The target is a surface-adhesin protein E-like domain-containing protein from Nitrospirota.

Target sequence: MLGNKPGLCLLVASLGMLHGVAWAEWMAIDAQFQSHPLQTAYIDPGTIRREGNLVVLSAVIDWKTMQGGRTPTRFYSTKMTKQFDCVEKRVRTLAATDYDHHMGTGEVIGGGVPASEGHWVTIAPGTLNQGLWETACRKG

Starting minibinder: MEELKKEFLEFLDSIDYSKEEKKEFYEVAFGEVEKIYNYYIKKGNLKEAKTAYKEFKEFIERMKEEYKKKGPYVNFTRAFTISF

Co-folded model of the target and the binder:
Amino acid sequence: MLGNKPGLCLLVASLGMLHGVAWAEWMAIDAQFQSHPLQTAYIDPGTIRREGNLVVLSAVIDWKTMQGGRTPTRFYSTKMTKQFDCVEKRVRTLAATDYDHHMGTGEVIGGGVPASEGHWVTIAPGTLNQGLWETACRKG
Amino acid sequence: MEELKKEFLEFLDSIDYSKEEKKEFYEVAFGEVEKIYNYYIKKGNLKEAKTAYKEFKEFIERMKEEYKKKGPYVNFTRAFTISF
């Protein structure tokens, strides 16, 4: 009989915490890097992978207004896979997917990025990418 | 930057978007790159200023190509956010 009720409650709580793999745990980047009036940027810390100087992570742009131009391809968020160079302080986008609801939820509307290699770009102070880079490339 | 601004405004003039849409794209893209360029100039970092200039010029060329393919269905704000 030993501890089944307390252990069962703890197991339920532990299983609930494991749902993080099934649900992204979006963390807003530092407010000082939320530089665009039309969007809010978030990072999923659980997706951060480091290989030497390179870090890959998932980020989402949550648009404050509907996007999609003049067709029925409407979306409110764009989830991205970004790769950072922590030495040269550069970034490229490896994938981008548009969703019809906020925070990367709902149905996939579309996506697309430049060529498979992506284009490396400079990370400038005060930009969204610096906010992501700070999380990706920090020591400790 | 005056030369790049002129090139960008000429591109905006050549595409079939509303005044409001063009203003948004200008503020989001050129406005941001101009701030970055000026920041590096003030710091004396000419290398990074030139890099920002080059990266945005290349971006404009990619947007011209996208516009040729998709017409007025290109979402330029999304494209800039993904690229920069």

All the structures and outcomes here come from computational predictions of the binding interface; none is measured.

## Variant 1: Pro72 and Phe80

The binder's Pro72 sits in a loop against target Arg70, while Phe80, in helix 4, grazes target His36. Do serine in place of Pro72 and proline in place of Phe80 make the binder less effective?

Prediction: Yes, less effective. No reliable bound arrangement emerges, perhaps because proline disrupts helix 4, though the loop mutation could also contribute. The starting design remains the parent sequence, which is replaced only when a variant improves on it.

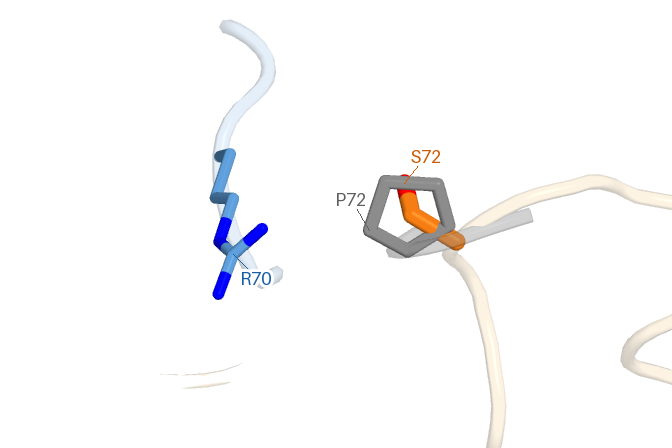
Serine (orange) in place of Pro72 (gray) near target Arg70 (blue), with the variant overlaid on the parent's pose. Here and below, any dashes link polar atoms that lie close in one sampled model; some don't hold up in repeat predictions, and the text doesn't count them.

## Variant 2: Val28 and Ala52

In the binder, Val28 of helix 2 rests on target His36, and Ala52 of helix 3 has no lasting contact. Is a variant with asparagine in place of Val28 and tyrosine in place of Ala52 worse than the parent sequence?

Prediction: No, it is better, and both mutations carry forward. Asn28 meets target His36 and Leu38, while Tyr52 reaches target Ala124. The large ring plausibly fills a gap that alanine leaves open, but the two contributions cannot be separated.

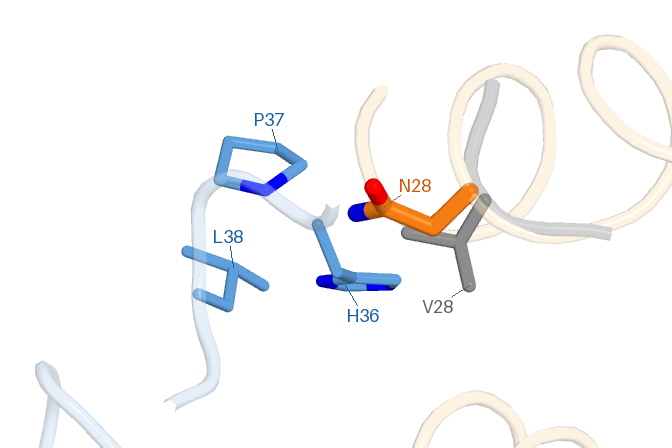
Asparagine in place of Val28, beside target His36, Pro37 and Leu38.

## Variant 3: Tyr52 and Ser83

Binder Tyr52 now leans on target Ala124, and Ser83, in helix 4, brushes target Val121. Would arginine in place of Tyr52 and lysine in place of Ser83 be expected to mature affinity?

Prediction: No, they erode it. Arg52 hydrogen-bonds to the backbone of target Thr122, and Lys83 to target His119. However, the tyrosine's packing goes and binder Glu55 loses a hydrogen bond to Thr122, losses that may outweigh the new bonds.

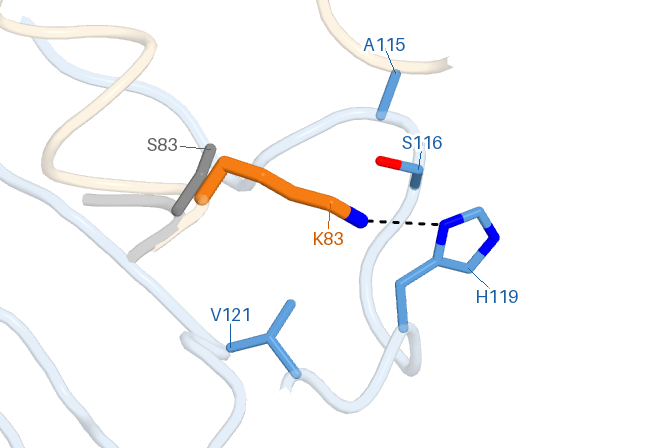
Lysine in place of Ser83, near target Ser116, His119 and Val121.

## Variant 4: Tyr52 and Arg62

Along the binder's helix 3, Tyr52 contacts target Ala124 and Arg62 skims target Ala115 and His119. What would you expect aspartate in place of Tyr52 and glutamine in place of Arg62 to do to binding?

Prediction: Probably weaken it. Asp52 has no steady partner, and Gln62 only grazes target Ser116 and His119. Despite contacts gained elsewhere, a short, charged side chain seems a poor substitute for a ring against nonpolar Ala124.

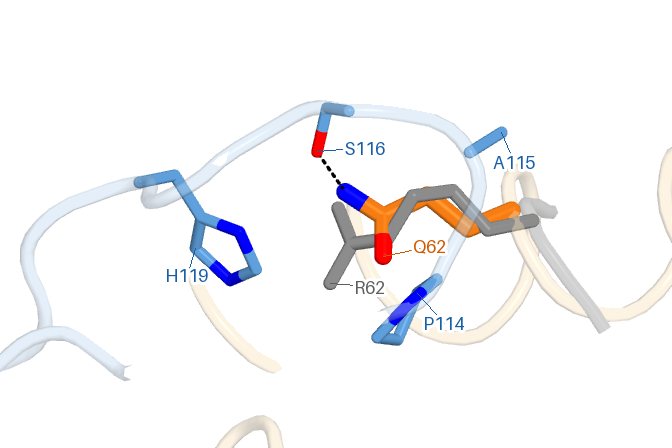
Glutamine in place of Arg62, near target Ala115, Ser116 and His119.

## Variant 5: Tyr40 and Ile82

Binder Tyr40, in helix 2, lies against target Pro125. Ile82, in helix 4, nestles against target Thr93 and Ala96, with a backbone hydrogen bond to Thr93. Do histidine in place of Tyr40 and glutamine in place of Ile82 render the binder less effective?

Prediction: Yes, far less effective. The binder can no longer be placed with confidence. Burying a polar amide in a largely nonpolar site is a likely cost, though the histidine may share the blame.

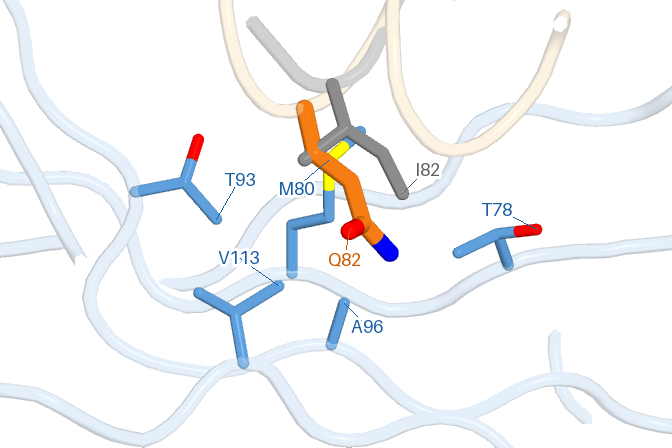
Glutamine in place of Ile82, with target Met80, Thr93 and Ala96.

## Variant 6: Ile82

This time only the binder's contact with target Thr93 and Ala96 is mutated. Is the variant with leucine in place of Ile82 worse than the parent sequence?

Prediction: No, it is about equivalent, so isoleucine stays. Leu82 keeps the backbone bond to Thr93 and fits against target Met80, Ala96 and Pro114. The site appears to accept another branched hydrophobic side chain of the same size.

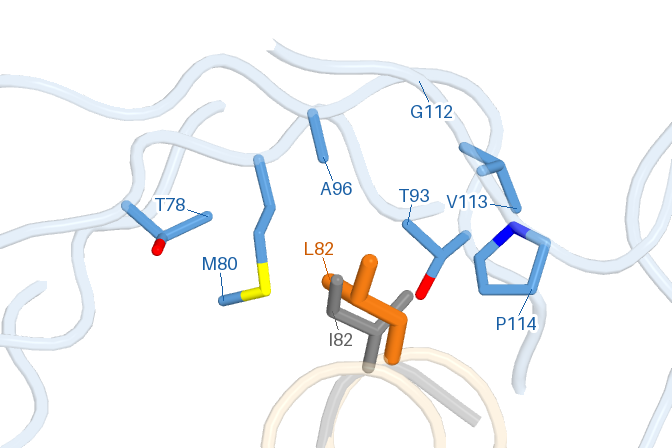
Leucine in place of Ile82, among target Met80, Thr93, Ala96 and Pro114.

## Variant 7: Asn75

Asn75, in the binder's loop before helix 4, hydrogen-bonds to target Gln67. Would serine in place of Asn75 be expected to mature affinity?

Prediction: No, affinity stays roughly flat, and asparagine is retained. Ser75 preserves the bond and also touches target Phe75. Either small polar residue seems able to do the job.

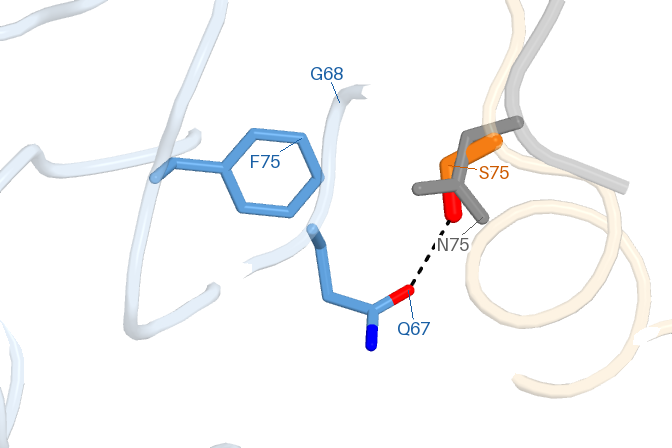
Serine in place of Asn75, near target Gln67, Gly68 and Phe75.

## Variant 8: Tyr40 and Arg78

Binder Tyr40 covers target Pro125. Arg78, in helix 4, lies against target Trp63 and Phe75 and forms a salt bridge with target Asp98. What should lysine in place of both Tyr40 and Arg78 do to modelled binding?

Prediction: Probably weaken it greatly. Lys78 keeps the salt bridge and the Phe75 contact but loses Trp63, and Lys40 hardly reaches Pro125. Keeping the charge is evidently not enough. The flat surface of arginine's guanidinium group, of tyrosine's ring, or of both may be what is missing.

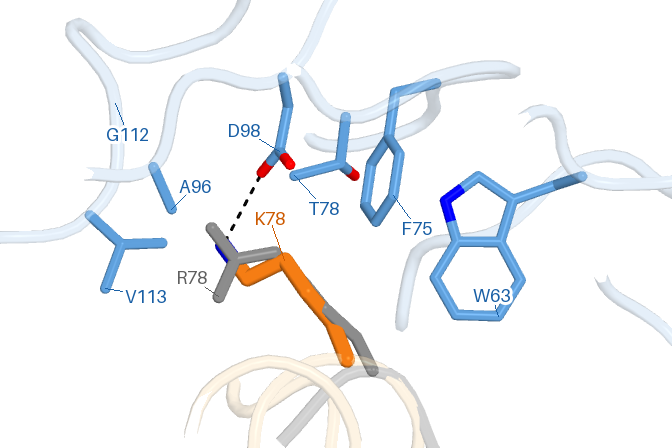
Lysine in place of Arg78, with target Trp63, Phe75 and Asp98.

## Variant 9: Arg62

Binder Arg62 makes only glancing contact with target Ala115 and His119. Does phenylalanine in place of Arg62 make the binder less effective?

Prediction: No, about equally effective, and arginine stays. The ring settles on target Pro114 and Ala115, while binder Asp16 gains a salt bridge with target Arg70 and binder Ile82 shifts its contacts. Why these additions bring no net gain is unclear.

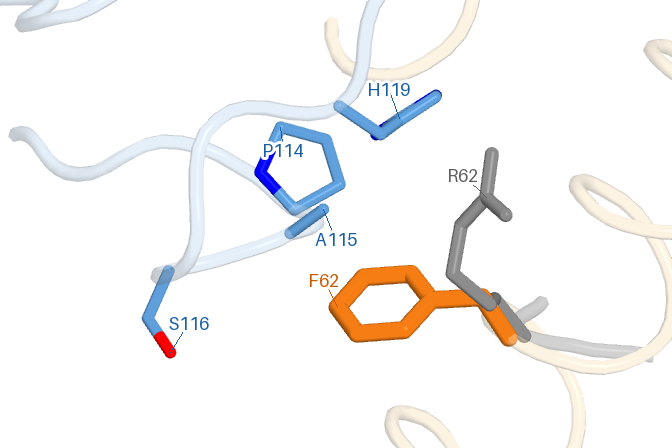
Phenylalanine in place of Arg62, beside target Pro114, Ala115 and His119.

## Variant 10: Ile36 and Ile82

Binder Ile36, in helix 2, presses on target Ala124, and Ile82 on target Thr93 and Ala96. Is a variant with leucine in place of Ile36 and methionine in place of Ile82 worse than the parent sequence?

Prediction: Yes, it is worse. Leu36 still meets Ala124, and Met82 holds Thr93 while trading Ala96 for target Met80. Elsewhere, binder Tyr39 loses target Pro125 and binder Thr81 loses target Trp63. Even conservative changes of shape may unsettle neighboring contacts.

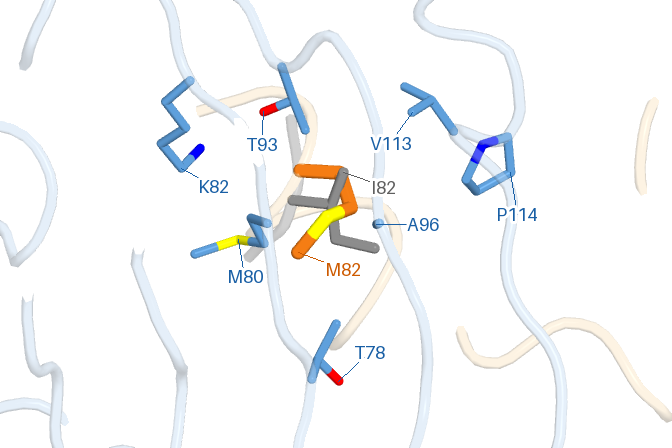
Methionine in place of Ile82, among target Met80, Thr93 and Ala96.

## Variant 11: Tyr39 and Arg78

Binder Tyr39, in helix 2, rests on target Pro125, while Arg78 engages target Trp63, Phe75 and Asp98. Would isoleucine in place of Tyr39 and phenylalanine in place of Arg78 improve predicted affinity?

Prediction: No, they erode it severely, leaving no trustworthy bound structure. Phenylalanine cannot pair with the charge on Asp98, and isoleucine offers Pro125 no aromatic face. Either loss could matter.

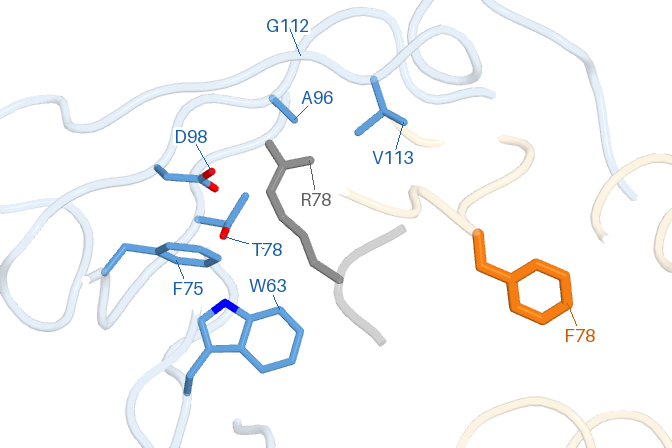
Phenylalanine in place of Arg78, overlaid on the parent's pose near target Trp63, Phe75 and Asp98.

## Variant 12: Glu55 and Ile82

Binder Glu55, in helix 3, lies along target Val121 and Thr122, hydrogen-bonding to the threonine's side chain and backbone. Binder Ile82 sits against target Thr93 and Ala96. What would you expect from tryptophan in place of Glu55 and serine in place of Ile82?

Prediction: Probably much weaker binding, with no convincing placement of the binder. Tryptophan likely cannot reproduce the glutamate's hydrogen bonds, and serine would leave a hydrophobic site underfilled.

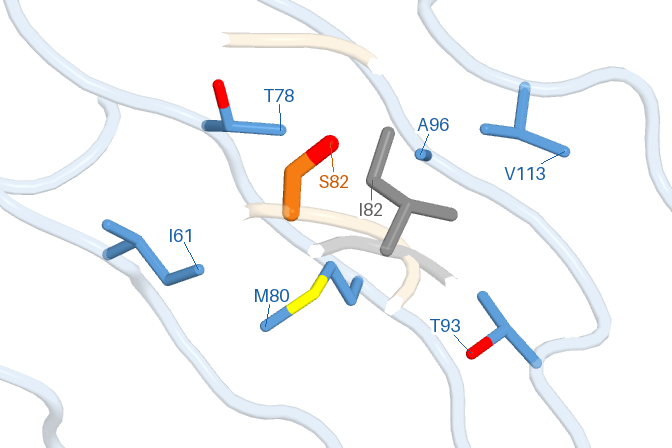
Serine in place of Ile82, with target Ile61, Met80, Thr93 and Ala96.

## Variant 13: Glu55

Here binder Glu55, the hydrogen-bond partner of target Thr122, changes alone. Does valine in place of Glu55 render the binder less effective?

Prediction: Yes, far less effective. Val55 touches target Thr122 and Ala124, but its side chain cannot hydrogen-bond. Binder Glu24 and Tyr39 also lose target Leu38 and Pro125, respectively, suggesting that the glutamate's bonds help hold the wider interface in register.

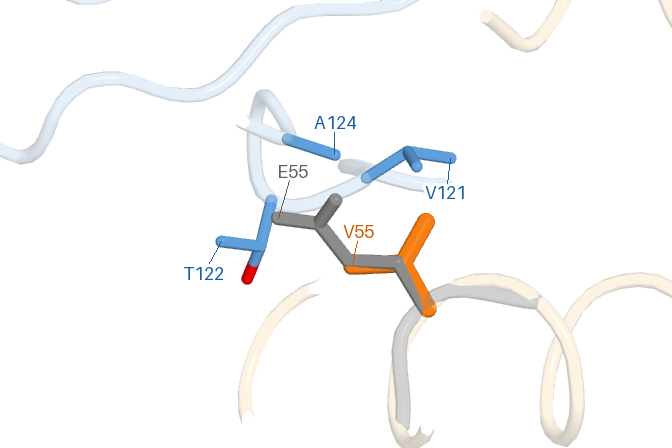
Valine in place of Glu55 near target Val121, Thr122 and Ala124, with the parent overlaid on the variant's pose.

## Variant 14: Glu32

Glu32, in the binder's helix 2, only just reaches target Thr127. Is the variant with glutamine in place of Glu32 worse than the parent sequence?

Prediction: No, it is better, and the mutation is kept. Gln32 lightly brushes target Ser35 and Thr127. Farther away, binder Ile82 gains packing with target Met80 and a backbone hydrogen bond to target Lys82, and binder Ser83 gains one to target Asn129, while some other contacts lapse. Removing the charge may let the binder seat more comfortably, but the local contacts explain little.

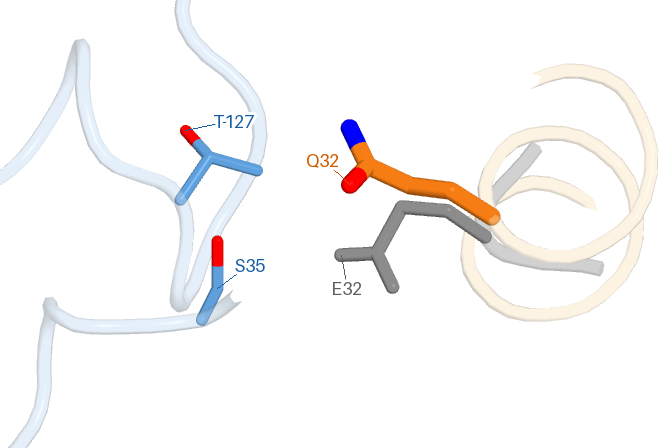
Glutamine in place of Glu32, near target Ser35 and Thr127.

## Variant 15: Tyr39 and Met63

Binder Tyr39 contacts target Pro125, and Met63, in helix 3, contacts target Pro114. Would aspartate in place of Tyr39 and histidine in place of Met63 be expected to mature affinity?

Prediction: No, they erode it. Asp39 makes no consistent contact, and His63 merely skims target Glu117. Both prolines lose a partner, probably because their nonpolar rings are poorly matched by these more polar side chains.

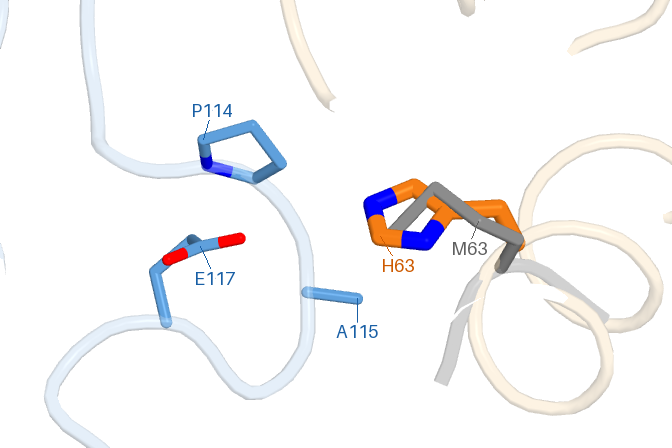
Histidine in place of Met63, near target Pro114, Ala115 and Glu117.

## Variant 16: Ile36

Binder Ile36 sits against target Ala124. What, if anything, should alanine in place of Ile36 do to predicted binding?

Prediction: Probably weaken it. Ala36 scarcely reaches Ala124, and binder Ser83 loses its backbone bond to target Asn129, although other helix 4 contacts return. A lone methyl group seems too small to fill the space.

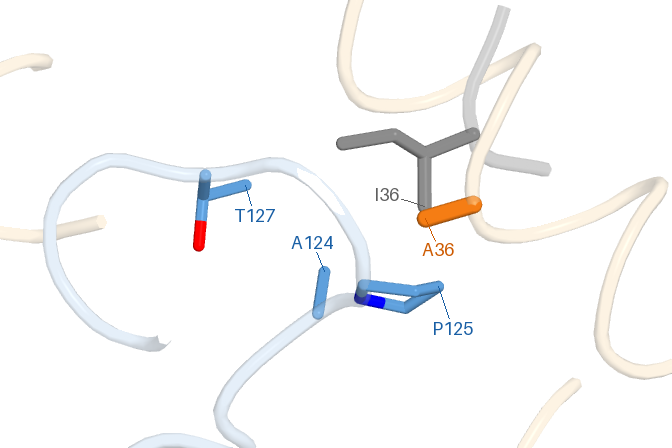
Alanine in place of Ile36, facing target Ala124, Pro125 and Thr127.

## Variant 17: Arg78 and Ala79

Binder Arg78 now touches target Phe75 and Gly111, pairs with Asp98, and hydrogen-bonds to the target backbone at Ala96 and Gly112. Its neighbor Ala79 meets target Pro114. Do glutamine in place of Arg78 and phenylalanine in place of Ala79 make the binder less effective?

Prediction: Yes, less effective. Gln78 keeps Phe75 and hydrogen-bonds to Asp98, but the salt bridge and backbone bonds disappear. Phe79 finds no stable partner, so both mutations may contribute.

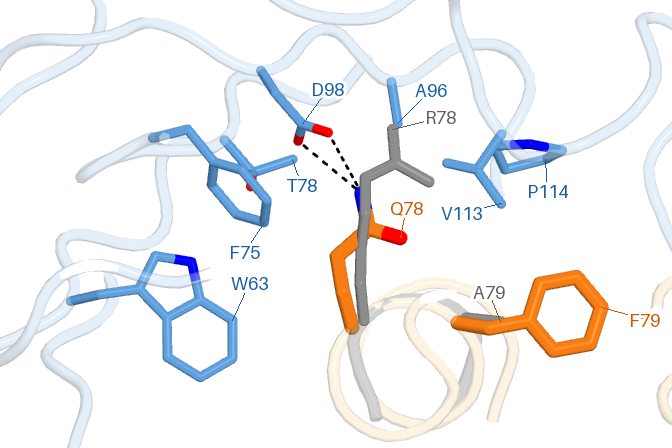
Glutamine in place of Arg78 and phenylalanine in place of Ala79, with target Phe75, Asp98 and Pro114.

## Variant 18: Asn28 and Thr51

Binder Asn28 touches and hydrogen-bonds to target His36, while Thr51, in helix 3, grazes target Thr122. Is a variant with valine in place of Asn28 and isoleucine in place of Thr51 worse than the parent sequence?

Prediction: No, it is better, and both mutations are kept. Val28 rests on His36 without the hydrogen bond, and Ile51 still only grazes Thr122, so the contacts do not explain the gain. The return to valine hints, without proving it, that Tyr52 drives the improvement in variant 2.

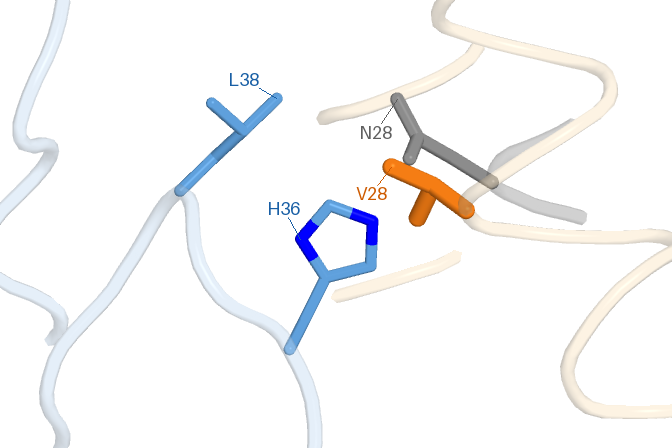
Valine in place of Asn28, beside target His36 and Leu38.

## What the predictions favor

Variant 18 is the best design overall, predicted to be far better than the start and modelled with a confident interface. Its net mutations are glutamine in place of Glu32, isoleucine in place of Thr51 and tyrosine in place of Ala52.

Final sequence: MEELKKEFLEFLDSIDYSKEEKKEFYEVAFGQVEKIYNYYIKKGNLKEAKIYYKEFKEFIERMKEEYKKKGPYVNFTRAFTISF

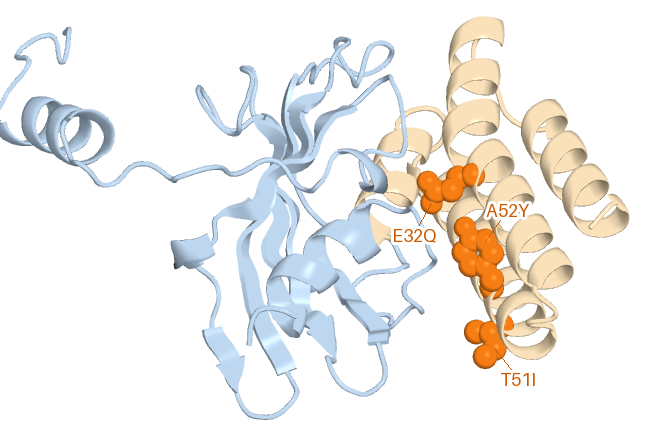
The final complex, with the target pale blue, the binder pale orange and side chains that differ from the start as orange spheres.

Along the target's stretch from Val121 to Pro125, the predictions favor a polar anchor amid nonpolar packing. On the binder, that means glutamate at 55 to hydrogen-bond with target Thr122, a substantial hydrophobic residue such as isoleucine at 36 and, judging from paired mutations, tyrosines at 39, 40 and 52. Neutral glutamine is preferred to glutamate at 32, where it hydrogen-bonds to target Ser35 in the final model.

In the binder's helix 4, they favor arginine at 78, serving both target Asp98 and the aromatic rings beside it, although every replacement there comes with a second mutation. Position 82 suits isoleucine or leucine, near target Met80 and Thr93. Binder positions 62 and 75 are more forgiving, accepting phenylalanine and serine, respectively.

The changes to avoid are those that accompany predicted losses: removing Glu55's hydrogen bonds, shrinking Ile36, replacing Arg78, making position 82 polar, putting proline in helix 4, and swapping the packing tyrosines for charged residues.